# An antibody Fv against a RelE/ParE family toxin

The target was a RelE/ParE family toxin from a type II toxin-antitoxin system of Enterobacterales. Its binding site consisted mostly of loops, with an acidic patch facing the antibody's heavy chain and a mixed hydrophobic and basic surface facing the light chain.

Target sequence: MFLVIRISWEEIAQTDREQIYLYFFERAGLLLADTMDTKFSEMAELLKVSPYAGIKARNSPDERYRKLVVPHFPFIMLYRYDEDIENIKILRILHISLSPSACEGLFLYIDVVTVWTFLF

Starting design: VH: EVQLVQSGAEVKKPGSSVKVSCKASGGRISKRRLSWVRQAPGQGLEWMGAIIRRRGQTNYAQKFQGRVTITADESTSTAYMELSSLRSEDTAVYYCARGPGSDHYFYYWGQGTLVTVSS VL: NFMLTQPHSVSESPGKTVTISCTRSSGEFLNFIIQWYQQRPGSAPTTVIYENDYRPSGVPDRFSGSIDSSSNSASLTISGLKTEDEADYYCQSHDYQSRQDVFGGGTKLTVL

Predicted starting complex, target first:
Amino acid sequence: MFLVIRISWEEIAQTDREQIYLYFFERAGLLLADTMDTKFSEMAELLKVSPYAGIKARNSPDERYRKLVVPHFPFIMLYRYDEDIENIKILRILHISLSPSACEGLFLYIDVVTVWTFLF
Amino acid sequence: EVQLVQSGAEVKKPGSSVKVSCKASGGRISKRRLSWVRQAPGQGLEWMGAIIRRRGQTNYAQKFQGRVTITADESTSTAYMELSSLRSEDTAVYYCARGPGSDHYFYYWGQGTLVTVSS
Amino acid sequence: NFMLTQPHSVSESPGKTVTISCTRSSGEFLNFIIQWYQQRPGSAPTTVIYENDYRPSGVPDRFSGSIDSSSNSASLTISGLKTEDEADYYCQSHDYQSRQDVFGGGTKLTVL
């Protein structure tokens, strides 16, 4: 019996995703919003076969907490990989230019729209 | 702490096969990604393939597809690499290597096994 | 499928600083993640840098790694060179599309 990696999304990560979609739809239109949202899905599927595609999140509690840069877009996906049970949980989608103190060391689950609106 | 101990040097004739073993001391082998890497005399490191037995995953470098077989035996904590249809250019030191998990870097290295292919 | 290119050799005097480059050849750029290994003559390789800039326990802090994603390049920097640093150095990365591990060709560091 071989184990298969499962992936799930925290509710706040789903909210991050929805808020990013709405922001870019309103400002840049359907094509860009769809392309970006599709990229988030593709990166999540990548983690099912390559759970170490991200690197250890700085100031995180341990090696399970990782960040994955989303190619061609200014976002990172924070996730936790529980290797013993082969489970990946997407924790957040955050803008890469966020202040280090906002993301660093505390892993605060803040609304990405609030932070995104503040920065733009 | 994991130590990887490999089988001893071998001398083989062209056309034969070799099977190199890699035993992990004090650790489980099945849930970790274990790779085989070779180095011909005076040459660089060359990845041959890897196994994560718990996931049923085996990946081979395209160059060795069809000639290499990597297996693992959990009961003895031993991995094996078998290379068939040996040629003189297969003369190399063969290493097993792994990370602390199923990751992509090689933190633990075996001591190496010299395989010499000559007639 | 990509390649990693390193200079064949570099040299520098004891106490000085050397930088060894590693350039990825092509492809859509997923996270560019590089490891560095040191190999002394007659010995198995050892890890000096993993995941771009992390040092394993026991590796001196005069070894540092960096990455420049815009140029698809990585660097290993060794400051305060010692004669014991004379070795071959390899970069390595994983190709997530083909699920292959790729090594650079190696760089011989001479400490003169």

All structures and binding effects described here were predicted, and none was measured. Numbering is sequential along each chain, and antibody residues are marked heavy or light. Each candidate was built from, and compared with, the best design so far, called the working design.

## The light chain at target I55

The first candidate tried light I33F, and predicted binding dropped sharply. Light I33, in CDR-L1, had rested against target I55, pairing two aliphatic side chains. With phenylalanine, the antibody could not be placed reliably on the target. The larger, rigid ring may not have fitted the space.

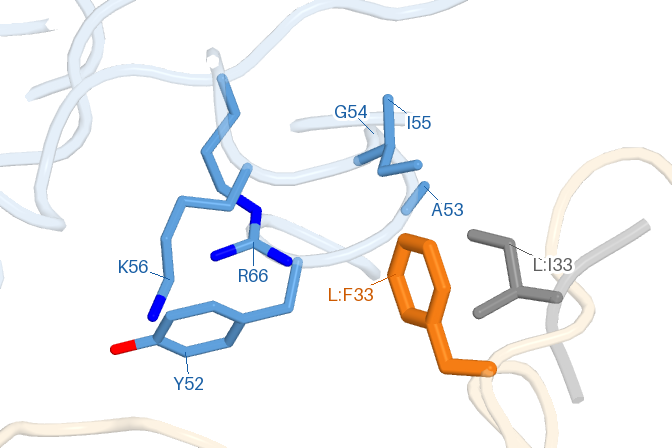
Light I33F near target I55, K56 and R66, with the old side chain gray, the new one orange and target residues blue. Here and below, any dashes link polar atoms that lie close in one sampled model; the text counts only contacts that most of the models share.

## The heavy loops and the light-chain flank

The predicted effect of heavy R53S on binding was a reduction. This CDR-H2 position only grazed target F2, whether arginine or serine, so direct contacts did not explain the loss.

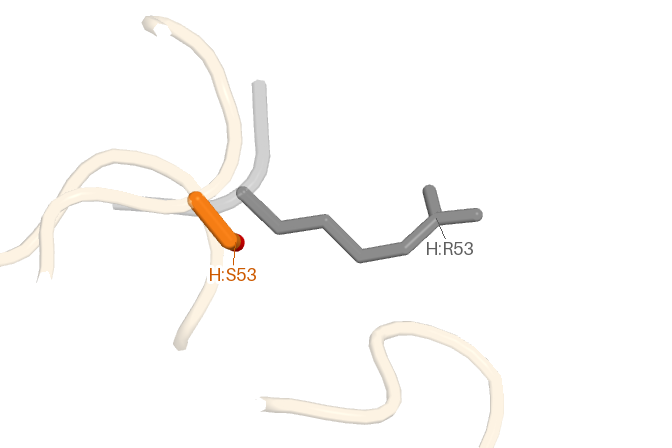
Heavy R53S, with no target residue near enough to be drawn.

With heavy G101I and light E28D/Y50L, computed affinity decreased greatly. Heavy G101 in CDR-H3 had brushed target E83, the framework residue light Y50 had brushed target E63, and light E28 had made no lasting contact. No dependable complex emerged. A branched side chain in place of glycine could have distorted CDR-H3, but none of these replacements was tested alone.

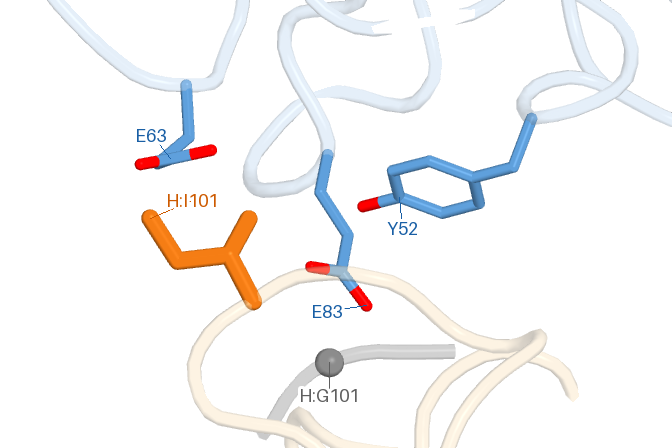
Heavy G101I near target Y52, E63 and E83.

The next candidate tried heavy R54K/G56D/S102Y, and modelled binding fell steeply. Heavy R54 had lain against target L3 and hydrogen-bonded to the backbones of target L3 and D84. Heavy S102 had held target E83 through backbone and side-chain hydrogen bonds, while heavy G56 had scarcely reached target F2. The variant's placement was too uncertain to show which contacts survived.

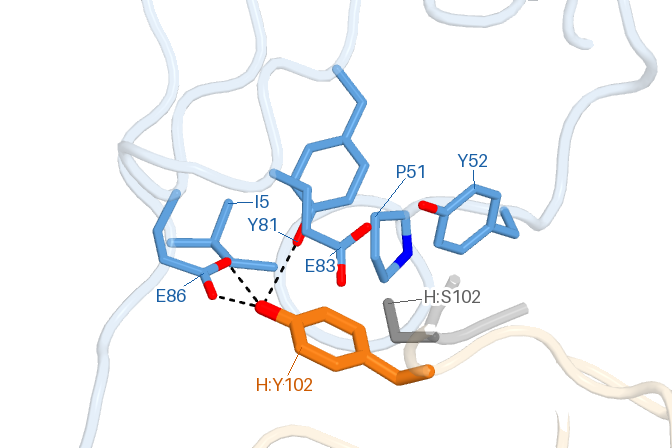
Heavy S102Y among target Y52, Y81, E83 and E86.

The expected effect of heavy K31I with light F29Q/Y54W was a large reduction in binding. Heavy K31 in CDR-H1 had formed a salt bridge with target D84, which isoleucine could not make. Light Y54 in CDR-L2 had lain along target K56 and R58 and hydrogen-bonded to the backbone of the former, while light F29 had skimmed target P71. Without a trustworthy new structure, the lost charge could not be separated from the ring changes.

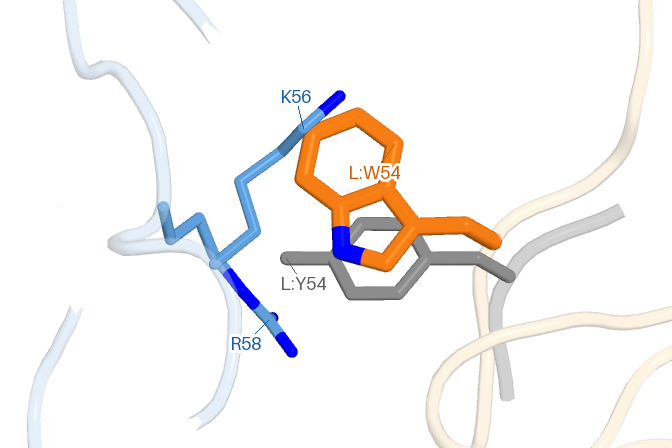
Light Y54W beside target K56 and R58.

The heavy R53G/R55N/G101I variant's predicted affinity decreased greatly. Heavy R55 had pressed against target E86 and formed a salt bridge with it, whereas heavy R53 and G101 had made only glancing contacts. No convincing binding arrangement was found. The short, neutral asparagine could not preserve that ion pair, although the other replacements might also have mattered.

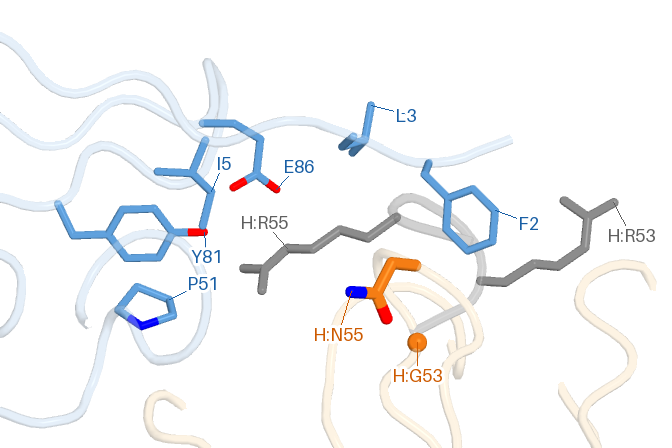
Heavy R53G/R55N with target F2, L3 and E86.

## CDR-H3 at target Y52 and E83

Heavy R55Y/S102Y/D103Q was tried next, and computed binding dropped sharply. The original side chains had met target E86, E83 and Y52, respectively. The replacements removed the arginine's charge and the serine's small hydroxyl group while adding two bulky rings. Crowding was plausible, but no reliable structure was available to show it.

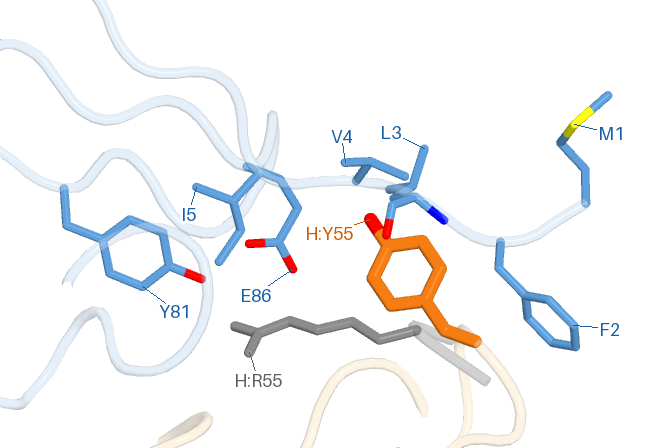
Heavy R55Y near target F2, Y81 and E86, with the variant laid onto the earlier design's pose.

The predicted effect of heavy D103N on binding was an improvement. Asparagine sat against target Y52 as aspartate had, keeping a similar shape without the negative charge. Elsewhere, heavy R54 gained salt bridges to target E83 and E86, and heavy R32 took over from heavy K31 in pairing with target D84. Removing an acid probably made the heavy loops a better electrostatic match for the acidic patch. This candidate became the working design.

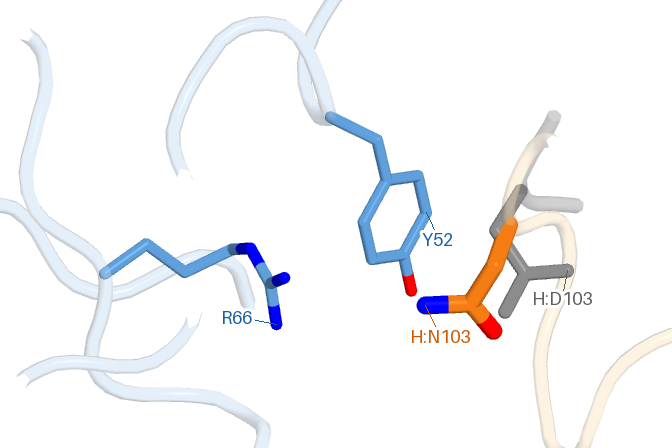
Heavy D103N beside target Y52 and R66.

With heavy S102Y alone, expected affinity decreased greatly. The serine had hydrogen-bonded to target E83 through both backbone and side chain, and the tyrosine variant found no well-defined position on the target. Tyrosine also carries a hydroxyl, but presumably held it too far from the backbone to do the same job.

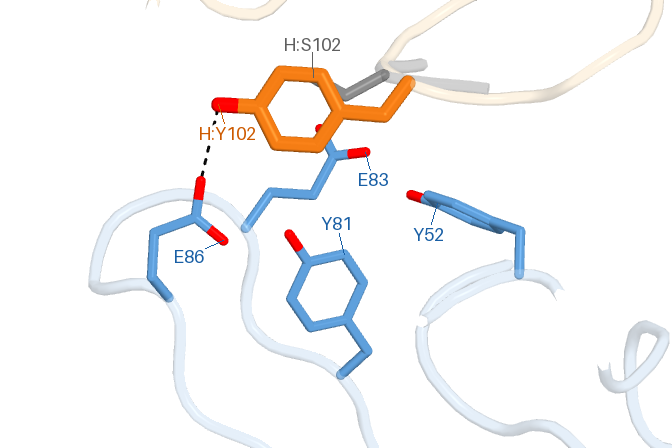
Heavy S102Y near target Y52, Y81, E83 and E86.

## CDR-L1 at target V69 to H72

Another candidate tried light F29D/N31Q/R99N, and modelled binding rose. In the working design, light F29 had leaned on target H72. Aspartate instead hydrogen-bonded to that histidine and settled against target P71. Light Q31 stayed against target V69 but lost the asparagine's hydrogen bond to its backbone, and light position 99 in CDR-L3 made no persistent contact before or after.

A polar partner for the histidine may have helped, though the gain could be assigned only to the group. All three replacements joined heavy D103N in the working design.

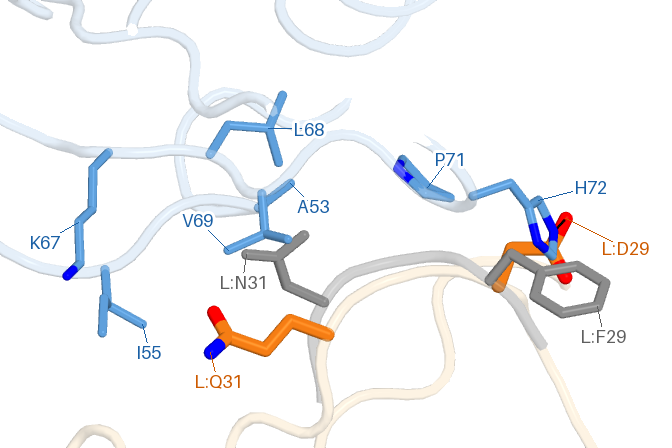
Light F29D/N31Q near target V69, P71 and H72.

## The acidic patch at target E83

On this new background, the computed effect of heavy S102Y was a large reduction in binding. The ring lay against target Y52 and the backbone hydrogen bond to target E83 remained, but the side-chain bond disappeared. Heavy R32 also lost its close contact with target E83, and heavy R54 lost its salt bridges to target E83 and E86. A new aromatic contact apparently could not compensate for disturbing this polar network.

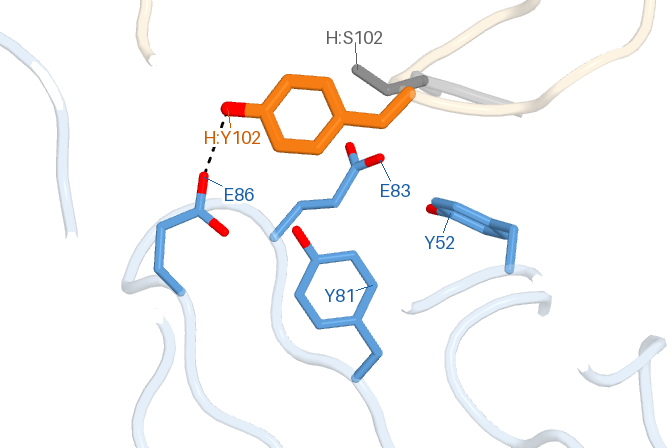
Heavy S102Y with target Y52, Y81, E83 and E86.

## CDR-L2 at target K56 and R58

The light D53A variant's predicted affinity decreased greatly. The aspartate had formed a salt bridge with target R58, and with alanine the complex could no longer be modelled with confidence. Since nothing else was replaced, the result suggested that this charge pair was an important anchor.

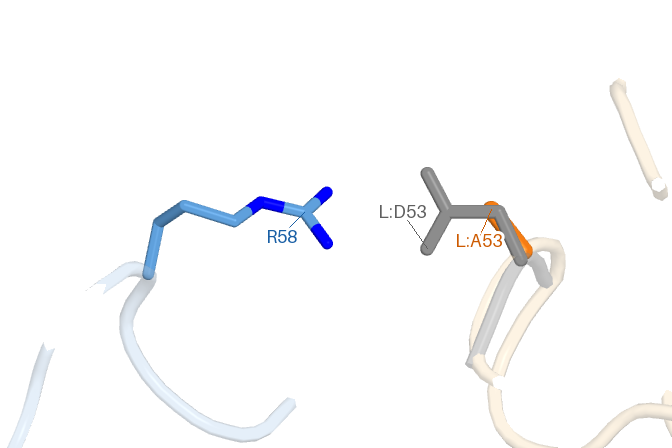
Light D53A beside target R58, with the variant laid onto the earlier design's pose.

Heavy G56V was tried with light Q31M/Y54Q, and expected binding fell steeply. Heavy V56 made fuller contact with target F2, and light M31 remained against target V69. Light Q54, however, only grazed target R58, losing the tyrosine's packing and hydrogen bonds with target K56 and R58. Heavy R54 also shifted a salt bridge from target E83 to D84. Loss of the tyrosine was a likely cause, but was not isolated.

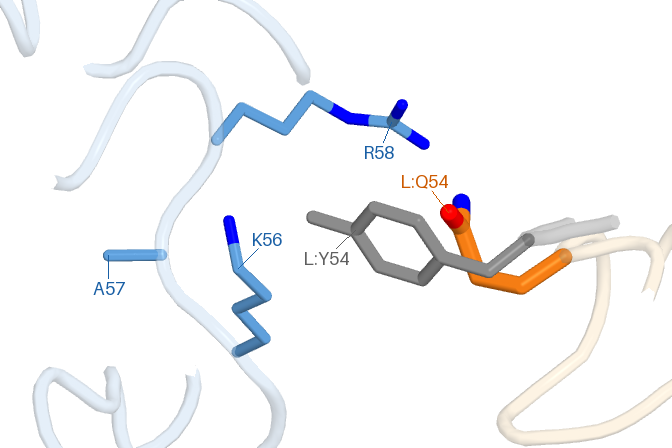
Light Y54Q beside target K56, A57 and R58.

## CDR-H2 at target F2 and E86

The modelled effect of heavy G56D on binding was roughly neutral. Aspartate rested against target F2, which glycine had hardly reached, but a carboxylate probably gained little from a hydrophobic ring. This tolerance hinted that heavy G56D had not driven the loss in the earlier triple replacement. The working design was unchanged.

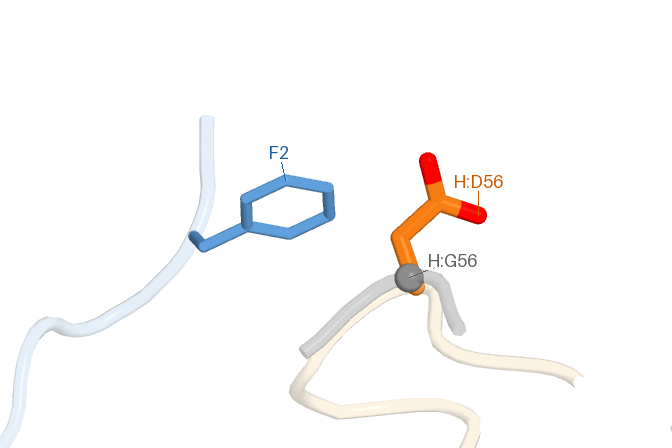
Heavy G56D beside target F2.

The heavy R55H/G101A/S102Y variant's computed affinity decreased greatly. Heavy H55 contacted target F2 in place of the arginine's salt bridge to target E86, while heavy A101, like glycine, only brushed target Y52 and E83. Heavy Y102 lay against those same residues without the serine's hydrogen bonds. Heavy R32 lost its hold on target E83 and D84, and heavy R54 its salt bridge to target E83. Given its effect alone, heavy S102Y could have accounted for much of the decline, and the candidate was not kept.

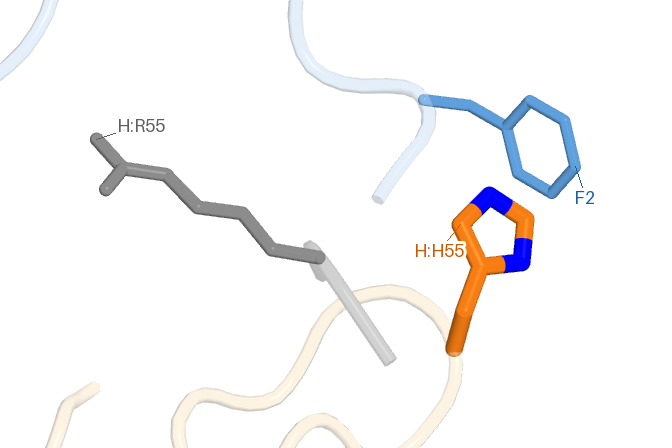
Heavy R55H near target F2, with the old binder laid onto the new pose.

## The whole interface

The best design carried heavy D103N and light F29D/N31Q/R99N. It was predicted to bind far better than the starting design, with moderate confidence in the modelled interface.

Final design: VH: EVQLVQSGAEVKKPGSSVKVSCKASGGRISKRRLSWVRQAPGQGLEWMGAIIRRRGQTNYAQKFQGRVTITADESTSTAYMELSSLRSEDTAVYYCARGPGSNHYFYYWGQGTLVTVSS VL: NFMLTQPHSVSESPGKTVTISCTRSSGEDLQFIIQWYQQRPGSAPTTVIYENDYRPSGVPDRFSGSIDSSSNSASLTISGLKTEDEADYYCQSHDYQSNQDVFGGGTKLTVL

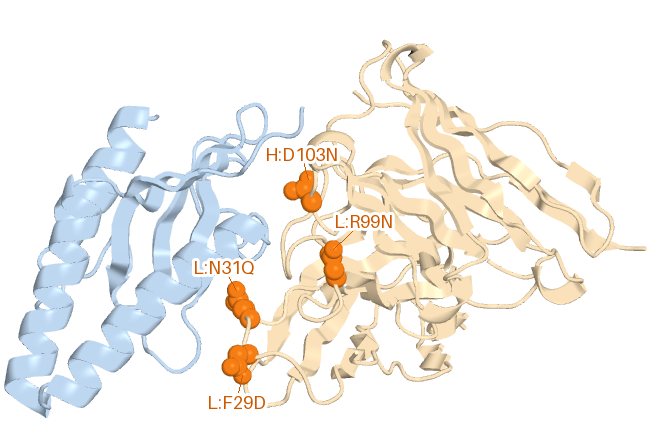
The final complex, with the target pale blue, the binder pale orange and side chains that differ from the start as orange spheres.

On the heavy chain, the predictions favored arginines at positions 32, 54 and 55 facing target E83, D84 and E86. They also favored a small hydrogen-bonding serine at heavy 102, and neutral asparagine over aspartate at heavy 103 beside target Y52.

On the light chain, they favored isoleucine at position 33 against target I55 and an acid at position 53 opposite target R58. Evidence from grouped replacements supported tyrosine at light 54 and the combination of light D29, Q31 and N99. Light L30 against target L46, light E51 paired with target R66, and light Y96 against target S50 and A53 also formed part of the interface but were never varied.

The predictions argued against aromatic bulk at heavy 102 or light 33, against alanine at light 53, and against serine at heavy 53, despite that position's slight contact. Overall, they favored preserving the salt bridges and hydrogen bonds around the acidic patch over adding packing at their expense.